Mutating an antibody Fv against a protein adenylyltransferase

The target was a protein adenylyltransferase, possibly a single domain of it. The site centred on a helix and the neighbouring helix end and loops.

Target: MITLEDARRVIREHFDELRKLYGVKDIEIFGSYARNEQRTDSDLDLLVEFEQPVGLLTISMLQVHLSELLGVEVDVVPKNSLRKELWDEVSREAVKV

Starting Fv: VH: QVQLVQSGAEVKKPGSSVKVSCKASGGTSTISVQSWVRQAPGQGLEWMGWIFEVIGSTNYAQKFQGRVIITADESSNTAYMELNSLKSEDTAVYYCAKLLIDYPTEEEEEDYDEFEIWGQGTMVTVSS VL: DIVLTQTPLSLPVSLGDQASISCRSSQSLQGKYGDADLHWYLQKPGQSPKLLIYKTSERASGVPDRFSGSGSGTDFTLKISRVEAEDLGVYFCSQLQKSLPQTFGAGTKLELK

This is the structural model for those sequences.
């Protein structure tokens, strides 16, 4: 089981690759990992800003890539696709990578 | 523009294997997921599996686990789907589909493209 | 596996009609943080399928605005405001969750009366 700091470190180490491959501009961690409440089966929830609008392919490929890199299930949420009723909650807890 | 061209139709006997190729042309510096979907005559679409070429990860539908092998050859821009132990119910059109992200390089315009393209299909007939 | 049930299976229309196609999922496709991962494909006669709508309501590149998708949870709809000849063919809904497998509905044939 990885920690919030482990996830931040690994993502930072690969950030240039992620930017080049997927157009990632910014990544924030939220959910149970941001609260240090994650369990072994918890998803790593990422709020991702892209340089341009993205579709199904980019989200799926980024999720698979990060899941394999980190050894945990990753859930990529594009910043512009976050449901409006969740904006305040997610914004308050999100931690920049 | 990227196009996917698949190998030609095949007639196979039960118990044999088939290997369908899917060659991509056009496009450069792209990231892709290569998916395989089949369609039996008069039926709907059935997903078989995919390969994420950048990391070499494969995923297969449970129905095909143990019988299907999906591979990719980066040097030839060709993906392959091999289906073993063929049965008559494997008679279908087999499609490859490529989910592509096309990023600008230093020499290209700064436009981001994402698209899904499908090959023309390969009819595989399994009969005794 | 997630089962997608499309209705109707055949939809006869006249050109210029509005068309509506329904897709019901055996379990919720609602994303925890975003839109549901329900997608629509069109397969024209003699052609391979092409992506039309993704994530419930997003039109793929080059898809005219007469196509719209909606829905949430288990119930989804594709609408065509004014059917043109080029819209004829078989429409499939599909789901692709972060976990595989991908699945497809049985298809709805949009055809002239």
């Amino acid at each position: 089981m990885i920690t919030l700091e482990d996830a931040r470190r690994v993502i930072r180490e690969h950030f240039d690759e992620l930017r080049k491959l997927y157009g990632v501009k910014d990544i924030e961690i939220f959910g149970s990992y941001a609260r240090n409440e994650q369990r072994t089966d918890s998803d790593l929830d990422l709020l991702v800003e892209f340089e341009q609008p993205v579709g199904l392919l980019t989200i799926s490929m980024l999720q698979v890539h990060l899941s394999e890199l980190l050894g945990v299930e990753v859930d990529v949420v594009p910043k512009n696709s976050l449901r409006k009723e969740l904006w305040d909650e997610v914004s308050r807890e999100a931690v920049k990578v | 523009q990227v196009q996917l061209v698949q190998s030609g139709a095949e007639v196979k006997k039960p118990g044999s294997s088939v290997k369908v190729s899917c060659k991509a042309s056009g496009g450069t510096s792209t990231i892709s997921v290569q998916s395989w979907v089949r369609q039996a005559p008069g039926q709907g679409l059935e997903w078989m599996g995919w390969i994420f070429e950048v990391i070499g990860s494969t995923n297969y539908a449970q129905k095909f686990q143990g019988r299907v092998i999906i591979t990719a050859d980066e040097s030839s821009n060709t993906a392959y789907m091999e289906l073993n132990s063929l049965k008559s119910e494997d008679t279908a059109v087999y499609y490859c589909a490529k989910l592509l992200i096309d990023y600008p390089t230093e020499e290209e315009e700064e436009d981001y493209d994402e698209f899904e393209i499908w090959g023309q299909g390969t009819m595989v007939t399994v009969s005794s | 596996d997630i089962v997608l049930t499309q209705t109707p299976l055949s939809l006869p229309v006249s050109l210029g009609d509005q068309a509506s196609i329904s897709c019901r999922s055996s379990q919720s496709l609602q994303g925890k943080y975003g839109d549901a991962d329900l997608h629509w494909y069109l397969q024209k006669p003699g052609q391979s399928p092409k992506l039309l709508i993704y994530k419930t309501s997003e039109r793929a590149s080059g898809v005219p605005d007469r196509f719209s998708g909606s829905g949430s949870g288990t119930d989804f709809t594709l609408k065509i405001s004014r059917v043109e000849a080029e819209d004829l063919g078989v429409y499939f809904c599909s789901q692709l969750q972060k976990s595989l497998p991908q699945t497809f509905g049985a298809g709805t044939k949009l055809e002239l009366k």

Numbering is sequential along each chain. H: and L: mark the binder's heavy and light chains, and unprefixed residues belong to the target. Binding was never measured, and every structure and effect here is a computed prediction.

At the start, the heavy chain covered L21, Y22 and the helix face bearing L57, M61 and V64. The light chain lay beside L56 and reached toward D45 and R83. Each mutant was built on and compared with the working design, the best so far.

With H:I31N + H:G56D + L:S99T, predicted affinity rose sharply. In CDR-H1, asparagine kept the isoleucine's contacts with L21, Y22 and M61 and added a hydrogen bond to the L21 backbone. H:D56 made no steady contact and L:T99 only grazed V64, so the new bond is a plausible, though untested, explanation. This became the working design.

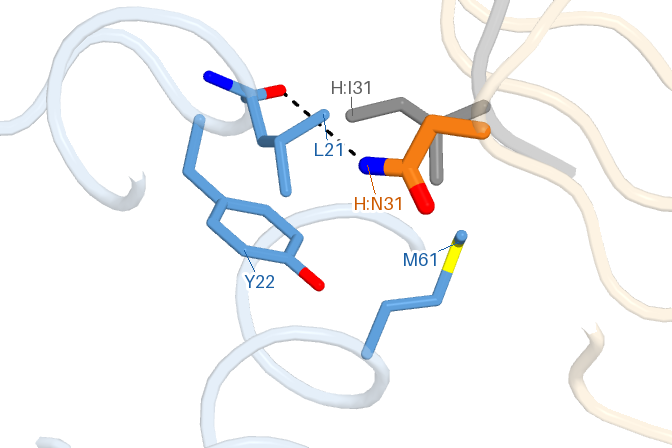
H:I31N beside L21, Y22 and M61, with the old side chain gray, the new one orange and target residues blue. Here and below, any dashes link polar atoms that lie close in one sampled model; the description keeps to bonds found in a majority of the models.

H:L99F + H:I101L + L:L100E was expected to reduce affinity. The two CDR-H3 replacements kept their partners, L57 for H:F99 and Y22, L57, T58 and M61 for H:L101. In CDR-L3, however, glutamate lost the leucine's contacts with S60, M61 and V64, perhaps because a charge suited that largely nonpolar patch poorly. The mutant was dropped.

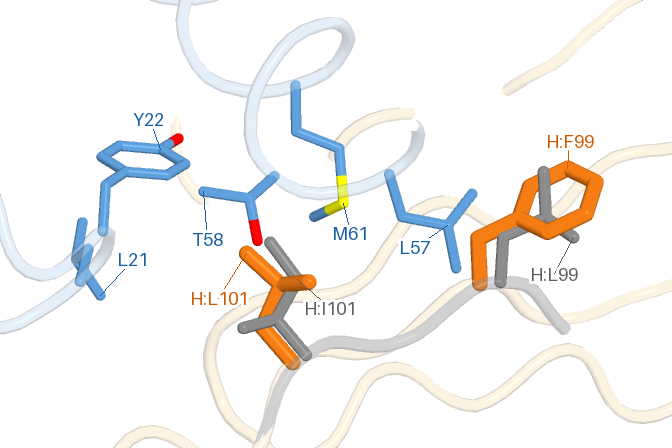
H:I101L and H:L99F with L21, Y22, L57, T58 and M61.

Predicted affinity fell steeply for H:Q34I + H:Y103P + H:T105D. H:Y103 had rested against G23, whereas proline only brushed K20 and L21. The other two positions had no steady contact before or after. H:I101 also left Y22, so proline may have reshaped CDR-H3. Nothing was kept.

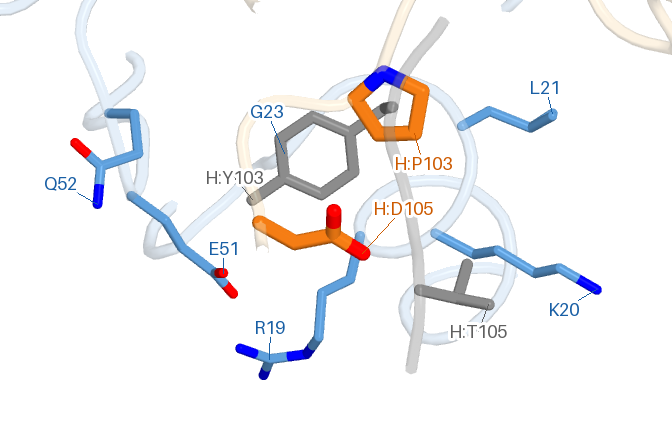
H:Y103P and H:T105D near K20, L21, G23 and Q52.

H:I55A + L:A36Y + L:T99P also lowered predicted affinity greatly and was discarded. In CDR-H2, isoleucine had spanned V64, H65 and E68, but alanine reached only H65. L:Y36 scarcely met L56, and L:P99 lost a faint touch on V64. Reduced coverage of the helix probably contributed.

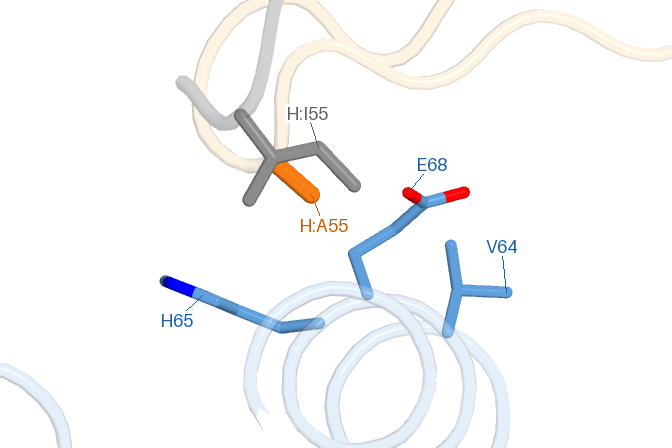
H:I55A with V64, H65 and E68.

H:Y103L + H:E114D + L:Y33F was expected to reduce affinity substantially. In CDR-H3, H:E114 had hydrogen-bonded to the G55 and T58 backbone and the T58 side chain. Aspartate, one carbon shorter, held no steady contact. Backbone amides at the start of a helix welcome a carboxylate, so reach may have mattered. H:L103 traded G23 for Y22, and L:F33 lost D45 while keeping its nonpolar neighbours. The working design stayed unchanged.

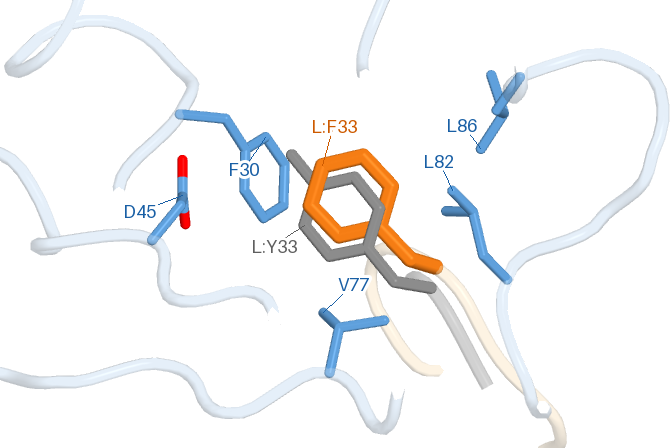
L:Y33F among F30, D45, V77, L82 and L86.

For H:S32V + H:L100W + H:E114S, predicted affinity fell. Serine likewise lost the glutamate's hydrogen bonds, again suggesting that this pose used a long acidic side chain there. H:V32 gave up a marginal contact with M61, and H:W100, despite its bulk, only skimmed L56 and L57. This mutant was also set aside.

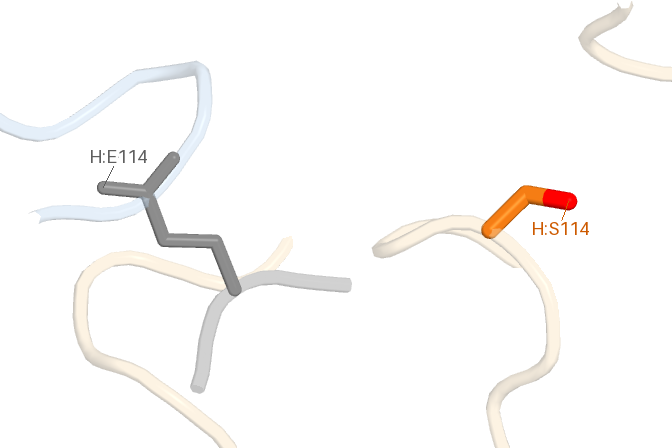
H:E114S, with the old binder laid onto the new pose and no target residue close enough to draw.

H:F52Y + L:D37E was expected to enhance affinity. In CDR-H2, phenylalanine had lain against M61 and V64. Tyrosine kept M61, met Y22 and hydrogen-bonded to it. In CDR-L1, aspartate had hardly reached L56, while the longer glutamate lay against it and bonded to its backbone. The pose shifted, bringing H:W50 from V64 to M61. Either new bond could have helped, and both mutations were carried forward.

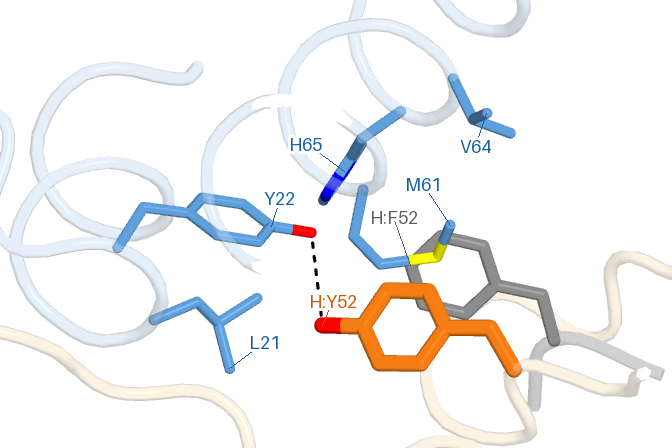
H:F52Y with L21, Y22, M61, V64 and H65.

H:Y52W + H:Y103Q + L:K98Q brought a large fall in predicted affinity. The complex could not be placed reliably, leaving the new contacts unknown. Tryptophan removed the hydroxyl that had bonded to Y22, while H:Y103 had only grazed V54. In CDR-L3, L:K98 had lain along L56, I59 and Q63, formed a salt bridge with D75 and bonded to the V76 backbone. Neutral glutamine cannot make that bridge. None was retained.

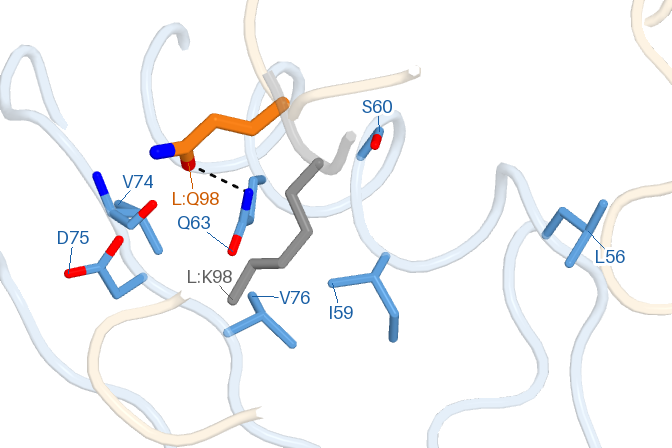
L:K98Q with L56, I59, S60, Q63, D75 and V76.

Predicted affinity also dropped sharply with H:Y52F + H:D102N + L:K98T, which was rejected. The pose moved, and H:F52 returned to M61 and V64 without the Y22 bond. Threonine kept L56, I59 and the backbone bond to S60 but lost Q63, D75 and V76, suggesting that lysine offered both length and charge. H:N102 lost only weak contacts with V54 and T58.

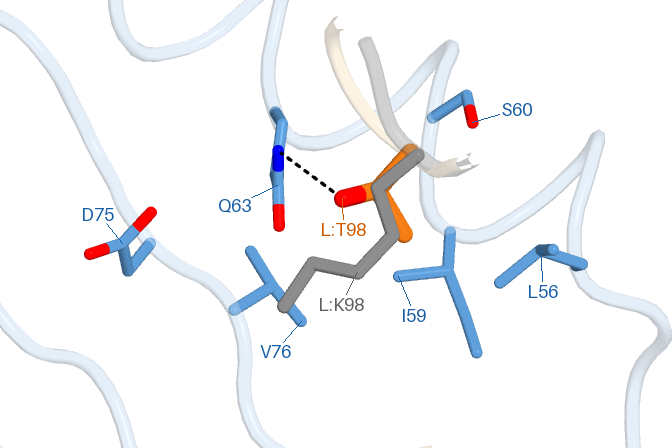
L:K98T with L56, I59, S60, Q63, D75 and V76.

H:Q34I + H:D102Y + L:L100A raised predicted affinity. In CDR-H3, aspartate had sat at the fringe of V54 and T58, whereas tyrosine spread across L21, Y22, G23, Q52 and V54. Burying that surface under a ring is the likeliest explanation. Neither other position had steady contact before or after, L:L100 having already left the target. This became the working design.

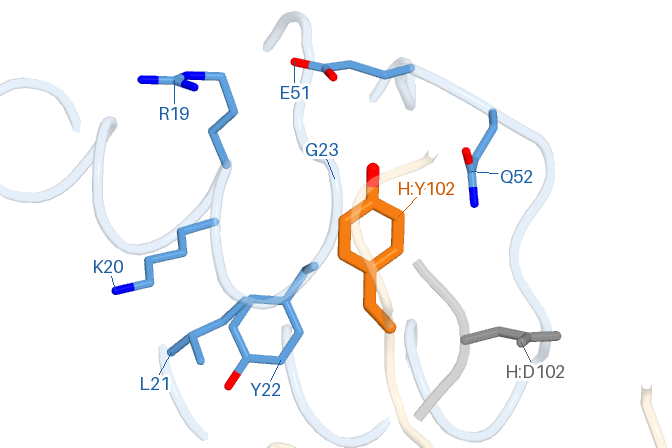
H:D102Y with L21, Y22, G23 and Q52.

H:N31L + H:Y103I + H:T105P + L:L96I was expected to reduce affinity considerably. H:L31 touched L21, Y22 and M61 but could not reproduce asparagine's bond to the L21 backbone. H:P105 lost Q52, H:I103 moved from the edge of Q52 to Y22, and L:I96 stayed on L57. The added nonpolar contacts apparently did not offset the losses, and the mutant was dropped.

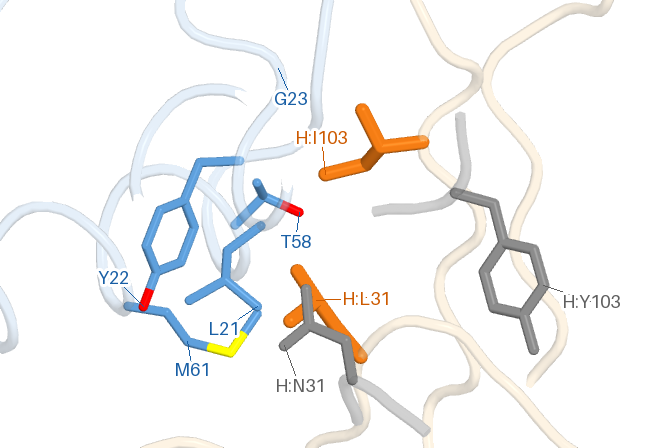
H:N31L and H:Y103I with L21, Y22, G23, T58 and M61.

With H:Y52N + H:I55E + H:Y102F + L:D35S, predicted affinity fell steeply and the pose shifted. H:N52 lost Y22 and barely reached M61, H:E55 left V64 and H65 for L21, and H:F102 lost L21 and Q52. L:S35 swapped a faint contact with L56 for one with S81. H:N31 also lost its bond, and new light-chain contacts with D45 seemingly could not compensate. Nothing was kept.

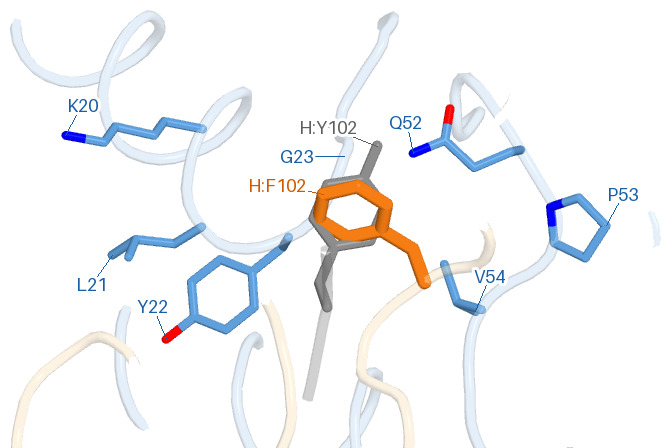
H:Y102F with L21, Y22, G23, Q52 and V54.

H:I55H + H:I101Y + H:Y102R cut predicted affinity heavily and gave no dependable binding geometry. H:I55 had covered V64 and H65, H:I101 had nestled among Y22, L57, T58 and M61, and H:Y102 had covered the adjoining loops. Crowding at H:101 or lost nonpolar contact is conceivable, but the cause was unresolved. The working design remained.

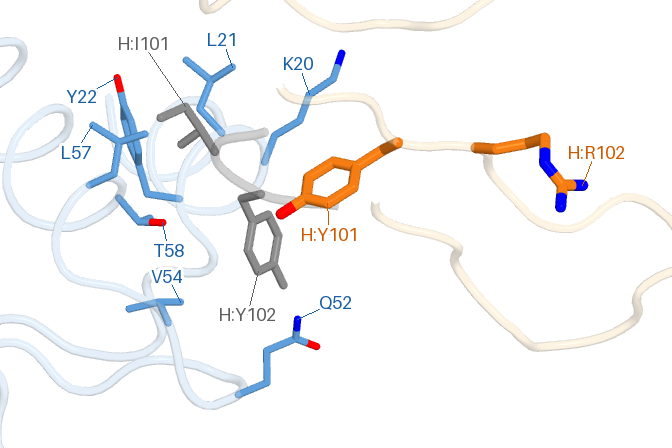
H:I101Y and H:Y102R laid onto the earlier design's pose, near L21, Y22, Q52, V54, L57 and T58.

H:S57A + H:I101V + H:Y112D + L:G31E was expected to enhance affinity. The smaller valine kept Y22, L57, M61 and the backbone bond to T58, while H:Y102 took over the close contact with T58. H:A57 stayed marginal near V64 and E68, H:112 remained out of steady contact, and L:E31 lost a backbone bond to R83. New backbone bonds joined H:Y103 to Q52 and L:K32 to S81. The loops may have settled better, though no single mutation can be credited. All four were carried forward.

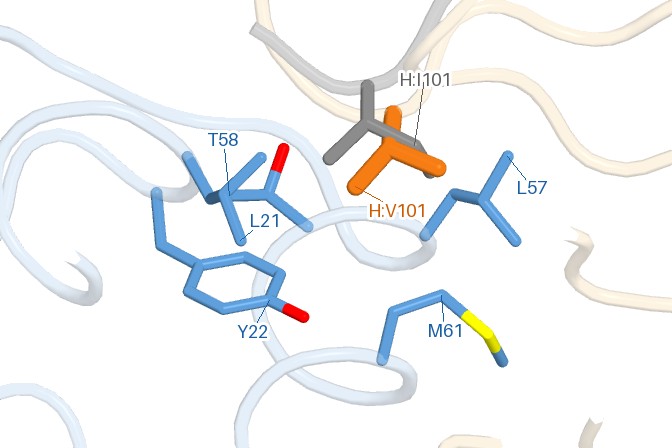
H:I101V with L21, Y22, L57, T58 and M61.

Predicted affinity fell greatly with H:Y52F + H:A57T + L:D35G. Phenylalanine still touched Y22 and M61 but lacked the hydrogen bond. H:T57 gained a bond to E68, and L:G35 exchanged faint contacts with L56 and R83 for one with S81. H:V101 lost L57 and H:Y102 lost T58. The missing hydroxyl was again a suspect, and the mutant was discarded.

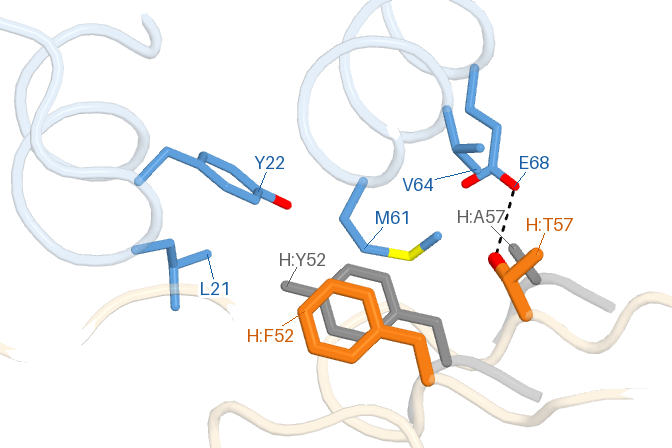
H:Y52F and H:A57T with L21, Y22, M61, V64 and E68.

The best design was therefore the one completed by H:S57A + H:I101V + H:Y112D + L:G31E. Its interface was modelled confidently, and its predicted affinity was far above that of the start.

Final Fv: VH: QVQLVQSGAEVKKPGSSVKVSCKASGGTSTNSVISWVRQAPGQGLEWMGWIYEVIDATNYAQKFQGRVIITADESSNTAYMELNSLKSEDTAVYYCAKLLVYYPTEEEEEDDDEFEIWGQGTMVTVSS VL: DIVLTQTPLSLPVSLGDQASISCRSSQSLQEKYGDAELHWYLQKPGQSPKLLIYKTSERASGVPDRFSGSGSGTDFTLKISRVEAEDLGVYFCSQLQKTAPQTFGAGTKLELK

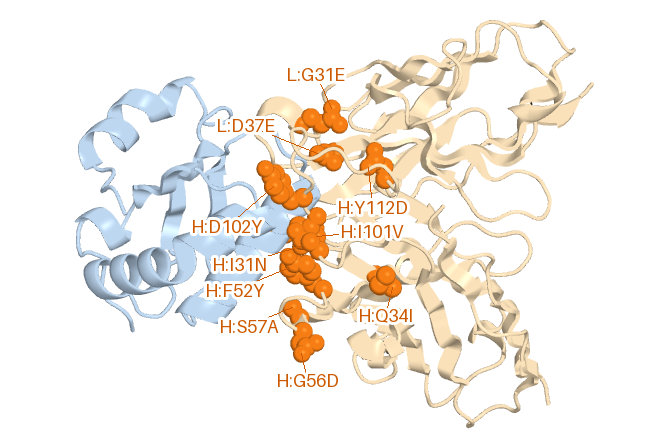
The final complex, with the target pale blue, the binder pale orange and side chains that differ from the start as orange spheres.

For this target, the predictions favor nonpolar cover over L57, M61 and V64, edged with well-placed polar groups. Compact aliphatic side chains suit H:101 and H:55, alongside H:V33, H:W50 and H:L99. Around L21 and Y22, they favor asparagine at H:31 for the backbone bond, tyrosine at H:52 for its ring and hydroxyl, and tyrosine at H:102 for broad coverage. In the light chain, they favor glutamate at L:37 to reach the L56 backbone and lysine at L:98 to reach D75. H:E114 appeared useful in the early pose but was absent from the final interface.

The predictions argue against losing the H:52 hydroxyl, neutralizing L:98, putting small or polar residues at H:55, or placing a ring at H:101. Every mutant that replaced H:Y103 also lowered predicted affinity, for reasons its contacts did not clearly explain. Mutations always came in groups, so each single-position preference remains an inference.